Scientist: The binder covers a patch of largely hydrophobic strands, edged by a helix and by loops rich in charged side chains. The target is a Roadblock/LAMTOR2 domain-containing protein from Nymphalinae, possibly just one domain of it, and the design is a 91-residue helical minibinder.

Target: METYKKRIFKKDIPTEFDESTFNTINRIEENSNVIGLMHFRDGFVQLSTAPEAMTQTLTNKLPALTSAFQWSVGEIDILDELVAYRIVTNTIEIMAVANKEFTSCVVHKSSKRREKKS

Starting binder: MSRFDDDEDDFFEDDRWGRREVRILLDLFASFLSQFARERIRAGSGDAEEIRRRAERRLERAARAMGFEDPEEIEEMKEELDRKMARIMRQ

Modelled complex:
Amino acid sequence: METYKKRIFKKDIPTEFDESTFNTINRIEENSNVIGLMHFRDGFVQLSTAPEAMTQTLTNKLPALTSAFQWSVGEIDILDELVAYRIVTNTIEIMAVANKEFTSCVVHKSSKRREKKS
Amino acid sequence: MSRFDDDEDDFFEDDRWGRREVRILLDLFASFLSQFARERIRAGSGDAEEIRRRAERRLERAARAMGFEDPEEIEEMKEELDRKMARIMRQ
Repeated sequence: METYKKRIFKKDIPTEFDESTFNTINRIEENSNVIGLMHFRDGFVQLSTAPEAMTQTLTNKLPALTSAFQWSVGEIDILDELVAYRIVTNTIEIMAVANKEFTSCVVHKSSKRREKKS
Repeated sequence: MSRFDDDEDDFFEDDRWGRREVRILLDLFASFLSQFARERIRAGSGDAEEIRRRAERRLERAARAMGFEDPEEIEEMKEELDRKMARIMRQ
């Protein structure tokens, strides 16, 4: 296992990402509560910093969920569109912002995990 | 251990993580919006000013939908997006 400090270098990310995006990703990854980031373009994963097993699962699941949400919003009101959603579990939160071309998400530790102790 | 029955501290400050997490997501989204805008400008796919303004409108729409209503904060986000779209000329 790698033991040096985690820093994502430009060579570790597809070359179509620019330096500004790269620096933003590194800044976000320094937050210890962030488990990972994912970005999709047209339903296909372009970037993931999440653990490999989580990445494999979410690569297929998040585009499908986003599409289902977009469809449901349109059935409620055809003039409306999905902007964002949040999935909260006992241990993590997945927050996503979406439009027709992109989905960006962050997976982080749930703040609701804390139990009252007295 | 400091959690309380009324939790006035938590009540007044309990959304800090949610707001910070949303801001993190918006920063990531903005980075990809800027990259996409620059790709289109480099390809000559349209008027550069219109491409920039469209990216800014998308960022503002996402920010407002996720609870950012302060015009100064939204303007700051849009200014940073604009700088990212123009950063090729880093001196």

Colleague: Both the structures and the verdicts on whether binding rises, falls or holds come from computation, not measurement. Each trial is compared with the incumbent, the best design so far.

Scientist: The first trial makes L33F and M66R. The binder's L33, in helix 1, rests on target F102, and its M66, in helix 2, on target A84 and V97.

Colleague: The pair is predicted to be strongly deleterious, and no reliable bound structure emerges. A charge on that hydrophobic patch may be costly, or the larger ring may crowd F102.

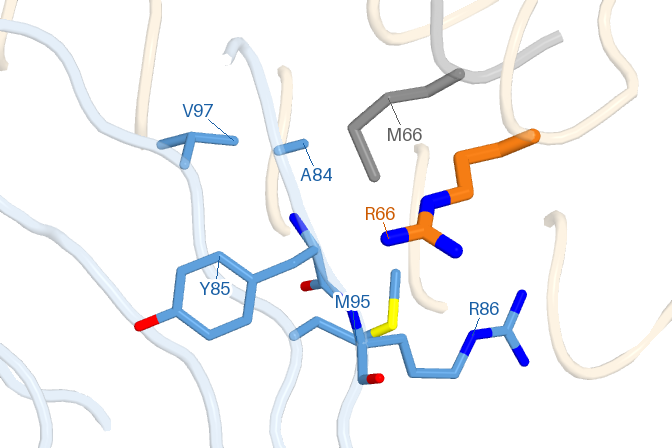
M66R near target A84, M95 and V97, with the old side chain gray, the new one orange and target residues blue. Each close-up shows one of several predicted models, with close polar atoms joined by dashes; the discussion ignores those that don't recur across predictions.

Scientist: What about R3K with R61W? Binder R3 has no lasting target contact, while R61 forms a salt bridge with target E81.

Colleague: These are predicted to be neutral. Tryptophan lies against target V83, and binder R58 switches its salt bridge from target E101 to E81, which may compensate. The starting design stays.

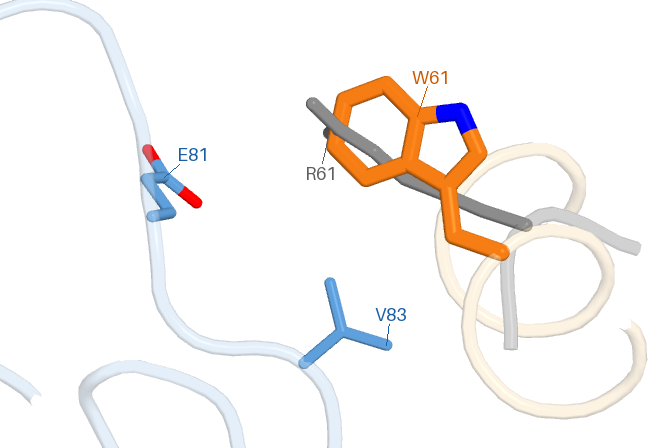
R61W with target E81 and V83.

Scientist: And R3L with F4W? Both sit in the binder's opening loop, with no steady hold on the target.

Colleague: The effect is predicted to be neutral. Neither new side chain settles on the target, so the added hydrophobicity apparently goes unused.

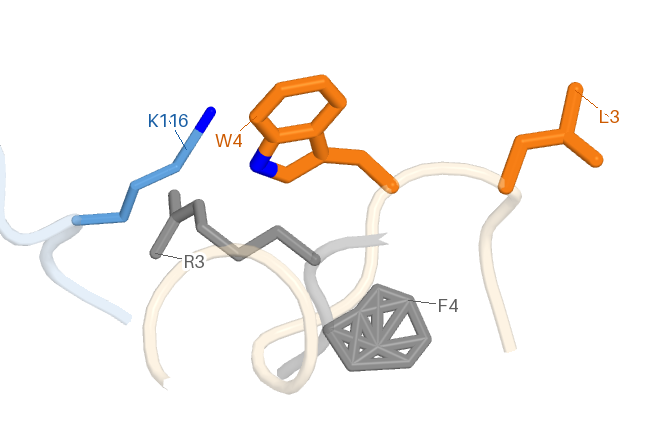
F4W and R3L with target K116, the old binder laid onto the new pose.

Scientist: Next are F32L and F36V in helix 1. Binder F32 touches target F17, T21, H39 and L47, and F36 touches target R41 and F102.

Colleague: Together they are predicted to be deleterious, and the binder's placement becomes uncertain. Swapping both rings for smaller, branched side chains probably leaves this end underfilled.

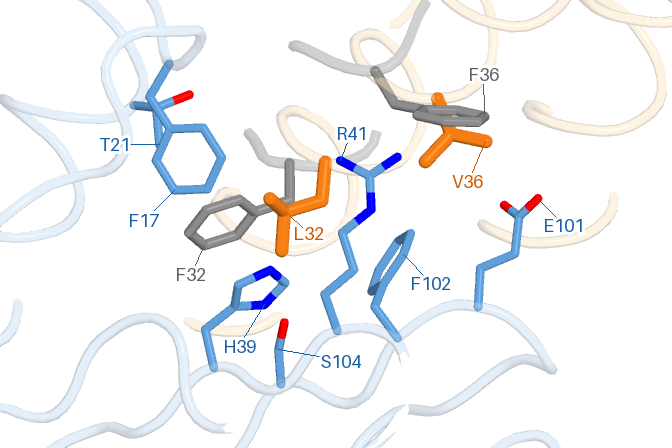
F32L and F36V with target F17, H39, R41 and F102.

Scientist: How do D14E and L28F fare? Binder D14 makes no regular contact, and L28 sits against target I28, L37 and S104.

Colleague: They are predicted to be beneficial, and this becomes the incumbent. The pose shifts, and the new ring meets target T24, L37, M38, H39, L47 and S104. It plausibly fills the hollow between helix and strands better than leucine. Binder E14 still makes no contact, though the two replacements aren't separated.

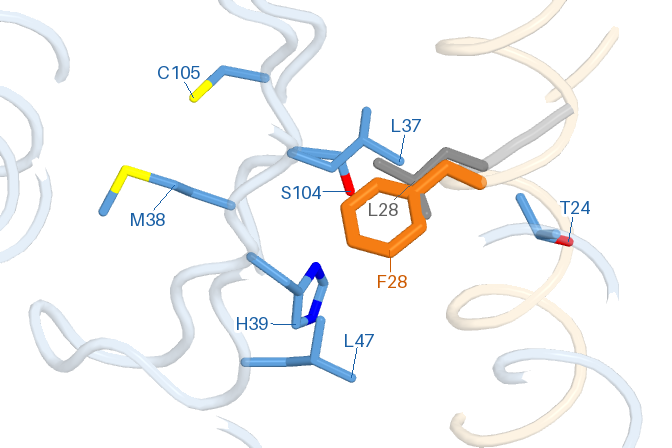
L28F among target T24, L37, H39, L47 and S104.

Scientist: Now two charge reversals, E8K and K84E. Binder E8 is free of the target, and K84, in helix 3, hydrogen-bonds to target S20.

Colleague: This trial is predicted to be deleterious. Glutamate keeps the bond to S20, while binder I24 loses target L37 and binder R38 loses target E16. Repulsion from acidic residues near S20 is conceivable, but the contacts offer no clear explanation.

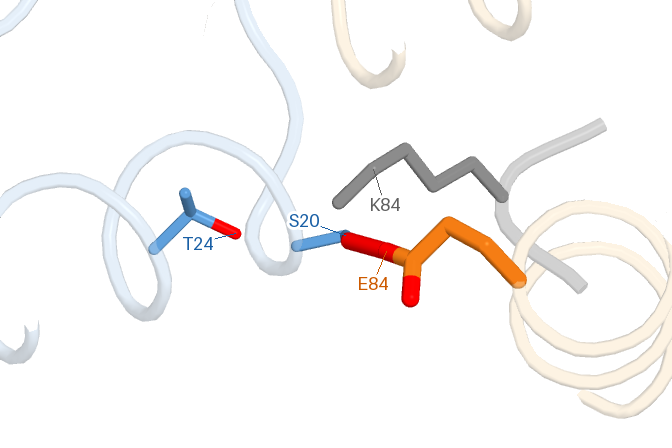
K84E beside target S20 and T24.

Scientist: Then L25M with F32L. Binder L25 lies across target M95 to V97 and S104 to V106, and F32 now touches target F17, H39, L47 and F102.

Colleague: The combination is predicted to be strongly deleterious, with no dependable docking. Leucine at 32 has appeared in two setbacks, so its shape is suspect, but methionine may also fit the strands less snugly than L25.

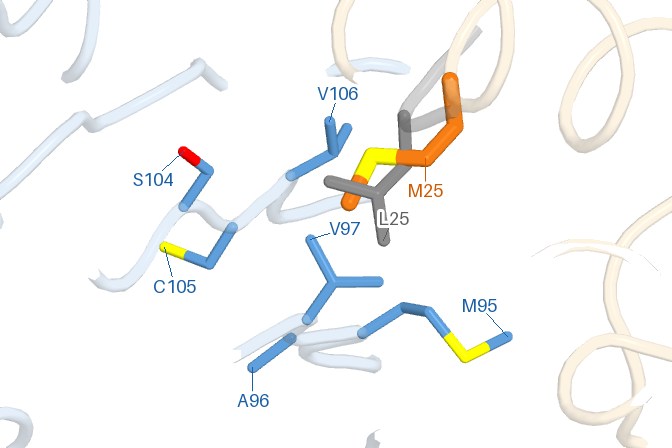
L25M over target M95, V97, S104 and V106.

Scientist: What of E8F and E21M? Binder E8 has no partner, while E21 hydrogen-bonds to target N33 and leans on H108.

Colleague: They are predicted to be neutral. Methionine touches target V34, M95 and H108, and F8 stays unengaged. The new packing may just offset the lost hydrogen bond and some packing lost elsewhere.

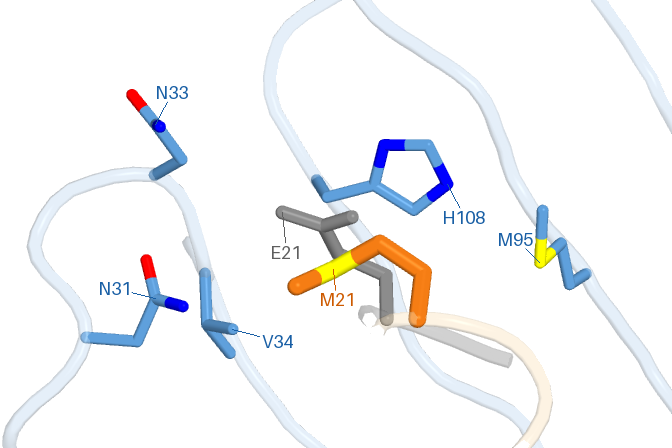
E21M with target N33, V34, M95 and H108.

Scientist: Take V22L and R61N. Binder V22 touches target M95, and R61 pairs with target E81 and rests on V83.

Colleague: That is predicted to be deleterious. Leucine still meets M95, but asparagine only grazes V83. Since the earlier tryptophan did without the salt bridge, crowding by leucine is a plausible, unproven cause.

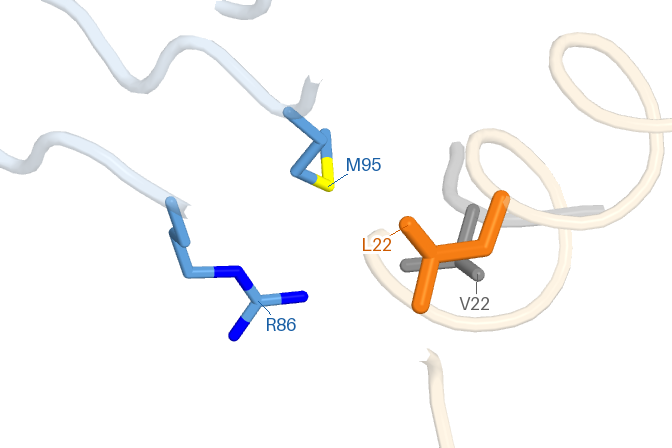
V22L near target R86 and M95.

Scientist: The next trial combines Q35D, A62V and I88L. Binder Q35 touches target P14 and F17, A62 touches target V97, and I88 touches target F17.

Colleague: The set is predicted to be deleterious. Aspartate only brushes the target's loop, valine adds target V83, and leucine moves to target D18. A short acid near target E16 and D18 seems a poor match, though any of the three could contribute.

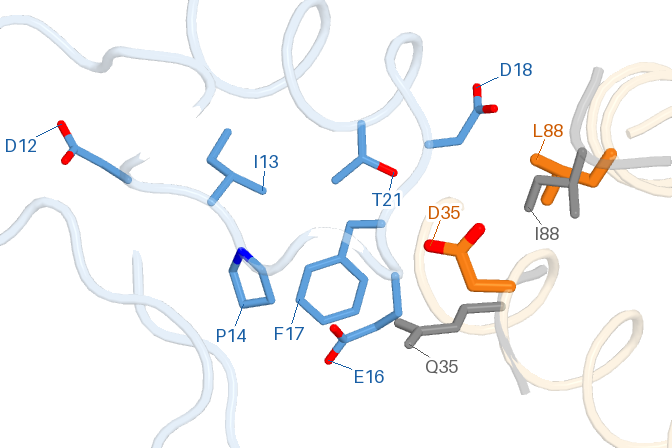
Q35D and I88L with target P14, E16, F17 and D18.

Scientist: And D27Y, F28R and E39V? Binder D27 bonds to target T24 and R27, F28 fills the hollow by target L37, and E39 pairs with target R41.

Colleague: These are predicted to be strongly deleterious, leaving no trustworthy complex. They remove salt bridges and put a charge in a largely hydrophobic site, and either could be enough.

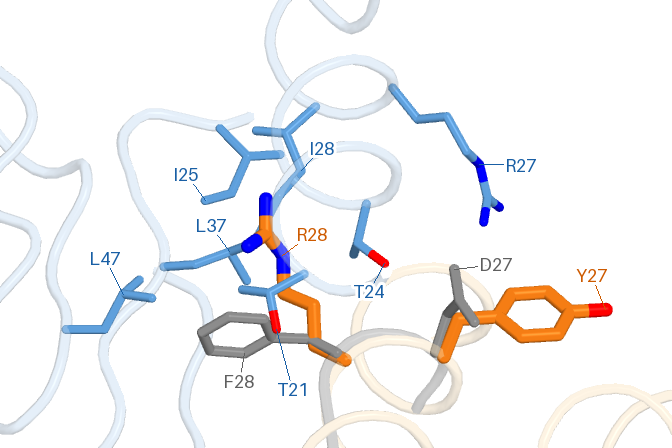
F28R and D27Y with target T24, R27, L37 and L47, the variant laid onto the earlier design's pose.

Scientist: Now F28L, F29G and Q91R. Binder F28 occupies that same hollow, F29 covers target V97, F102 and S104, and Q91 has no stable contact.

Colleague: The result is predicted to be strongly deleterious. The pose moves, leucine returns to its original contacts, glycine hardly reaches target F102, and R91 stays free. The core probably loses too much packing, and glycine may also weaken the helix.

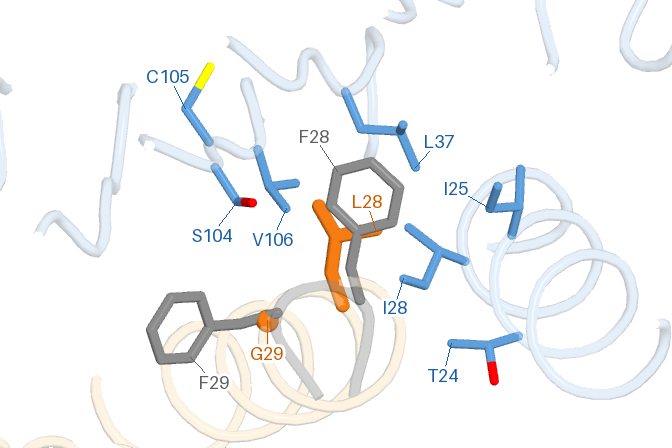
F28L and F29G with target I28, L37 and S104.

Scientist: What about F32M with R58Q? Binder F32 contacts target F17, H39, L47 and F102, and R58 forms a salt bridge with target E101.

Colleague: The pair is predicted to be beneficial and gives a new incumbent. Methionine touches target F17, T21, H39 and F102, glutamine hydrogen-bonds to target N99, and binder Q35 gains a bond to target T21. A long, flexible chain may adapt here better than branched leucine, but the credit could belong to either replacement.

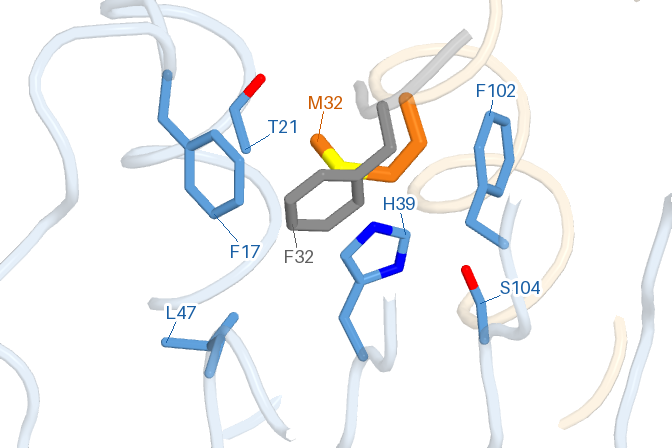
F32M among target F17, T21, H39 and F102.

Scientist: Next come G18R, I24D and R54N. Binder G18 skims target M95, I24 rests on target I28 and N31, and R54 has no steady partner.

Colleague: They are predicted to be beneficial, and all three carry forward. Arginine forms a salt bridge with target E93, despite the like charge of target R86 nearby. Aspartate pairs with target R27 and still touches I28, while N54 remains unengaged. Matching charges at the rim likely helps, and replacing glycine may steady the helix.

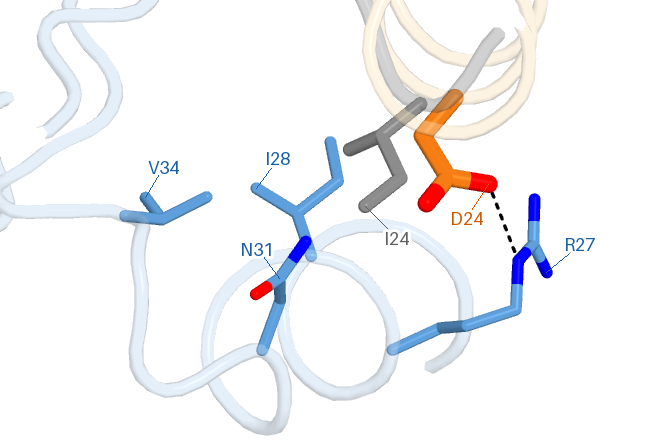
I24D with target R27, I28 and N31.

Scientist: Then D5E, D6E and Q58K. The binder's two aspartates make no lasting contact, and Q58 hydrogen-bonds to target N99.

Colleague: This is predicted to be neutral. The glutamates stay free, while lysine rests on N99 and pairs with target E101, seemingly an even trade for the hydrogen bond.

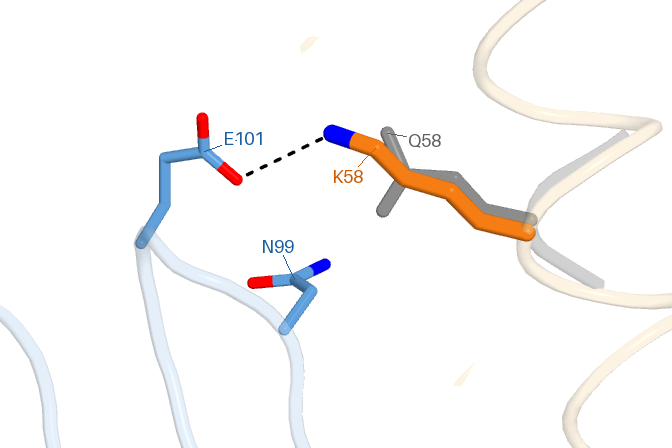
Q58K with target N99 and E101.

Scientist: How about W17Q and R40Q? Binder W17 leans on target R114, and R40 has no regular contact.

Colleague: These are predicted to be beneficial, so the incumbent changes. Binder Q17 hydrogen-bonds to target N33, Q40 stays free, and binder K84 regains its bond to target S20. A polar side chain may suit this exposed edge better than a large ring, although R40Q could matter indirectly.

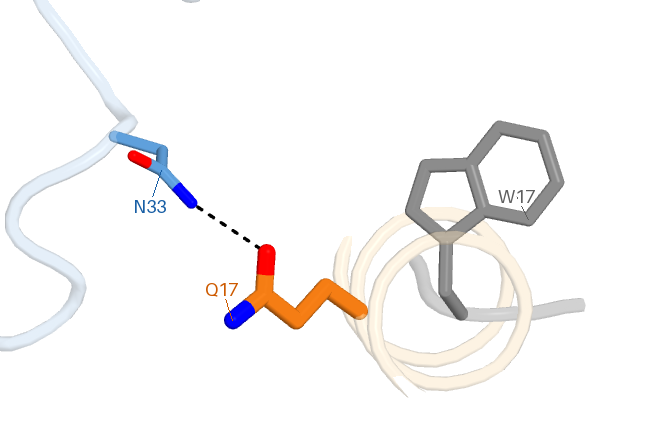
W17Q with target N33, the old binder laid onto the new pose.

Scientist: Now F29W, M32H and R87Q. Binder F29 touches target V97 and F102, M32 touches target F17, H39 and F102, and R87 grazes target S20.

Colleague: The trial is predicted to be deleterious. Tryptophan extends to target A98 and N99, but histidine loses F102 and Q87 touches nothing. Binder L33 also leaves F102, and Q58 loses its hydrogen bond. The bulkier ring may displace its neighbors, or histidine may be too polar.

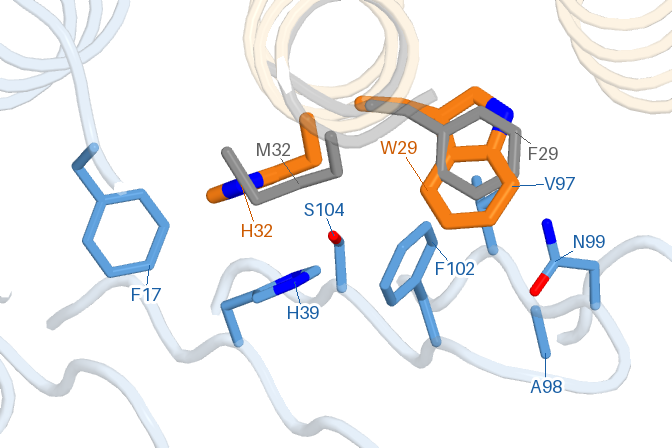
F29W and M32H with target F17, H39, V97 and F102.

Scientist: And V22A with R61D? Binder V22 touches target M95, and R61 now only brushes target E81 and V83.

Colleague: Their effect is predicted to be neutral. Alanine still reaches M95, and aspartate lies against V83. With even a charge reversal tolerated at 61, leucine at 22 looks the likelier cause of the earlier setback.

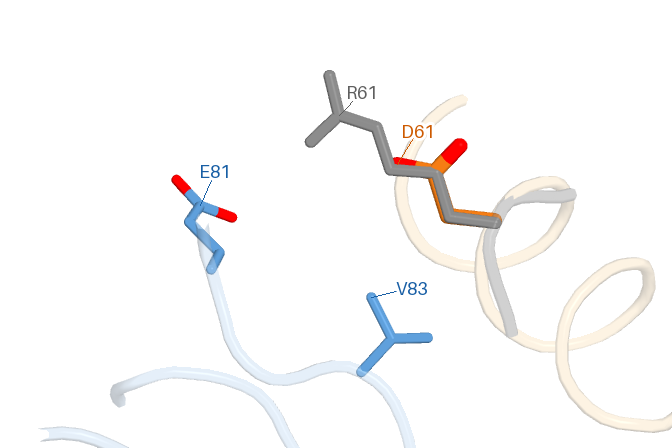
R61D beside target E81 and V83.

Scientist: What happens with F29V and Q58S? Binder F29 covers target V97 and F102, and Q58 bonds to target N99.

Colleague: They are predicted to be neutral. Valine keeps both partners, serine loses touch, and binder F36 and M66 give up some packing. Evidently neither the ring at 29 nor the bond to N99 is essential here.

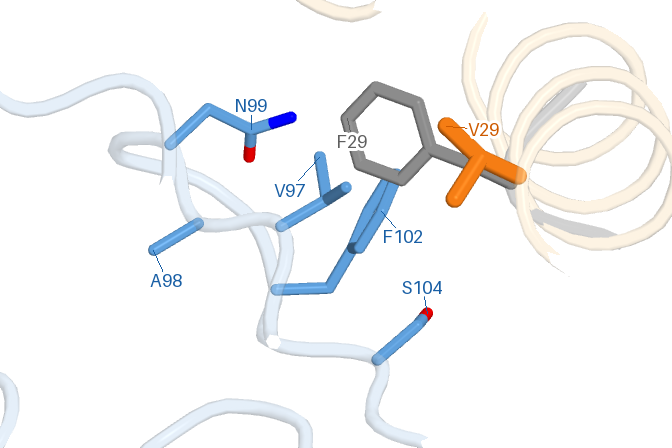
F29V with target V97 and F102.

Scientist: Which design comes out best overall?

Colleague: The incumbent formed by W17Q and R40Q, which also carries D14E, G18R, I24D, L28F, F32M, R54N and R58Q. It is predicted to bind far better than the start, with a confidently modelled interface.

Final binder: MSRFDDDEDDFFEEDRQRRREVRDLLDFFASMLSQFAREQIRAGSGDAEEIRRNAERQLERAARAMGFEDPEEIEEMKEELDRKMARIMRQ

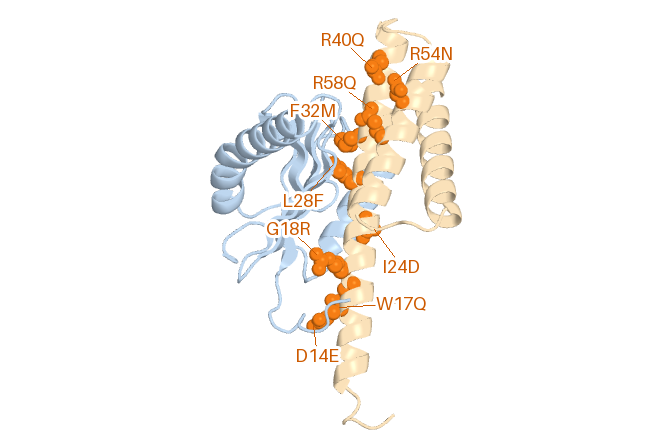
The whole final complex, with the target pale blue, the binder pale orange and side chains that differ from the start as orange spheres.

Scientist: So what does this target want from a binder?

Colleague: The predictions favor a hydrophobic stripe along binder helix 1: leucine at 25 over the strands, phenylalanine at 28 by target L37 and L47, phenylalanine or valine at 29, methionine at 32, and L33 and F36 against target F102. Binder M66 adds cover over target V97.

Around that core, they favor matched polar partners: binder acids at 24 and 27 for target R27, E39 for target R41, R18 for target E93, and glutamines at 17 and 35 for the target's loops. Binder positions 58 and 61 look permissive, and changes in the opening loop make little difference.

They disfavor designs with arginine at 28 or 66, glycine or tryptophan at 29, leucine or histidine at 32, leucine at 22, or aspartate at 35. Those replacements all came with others, so each warning is an inference.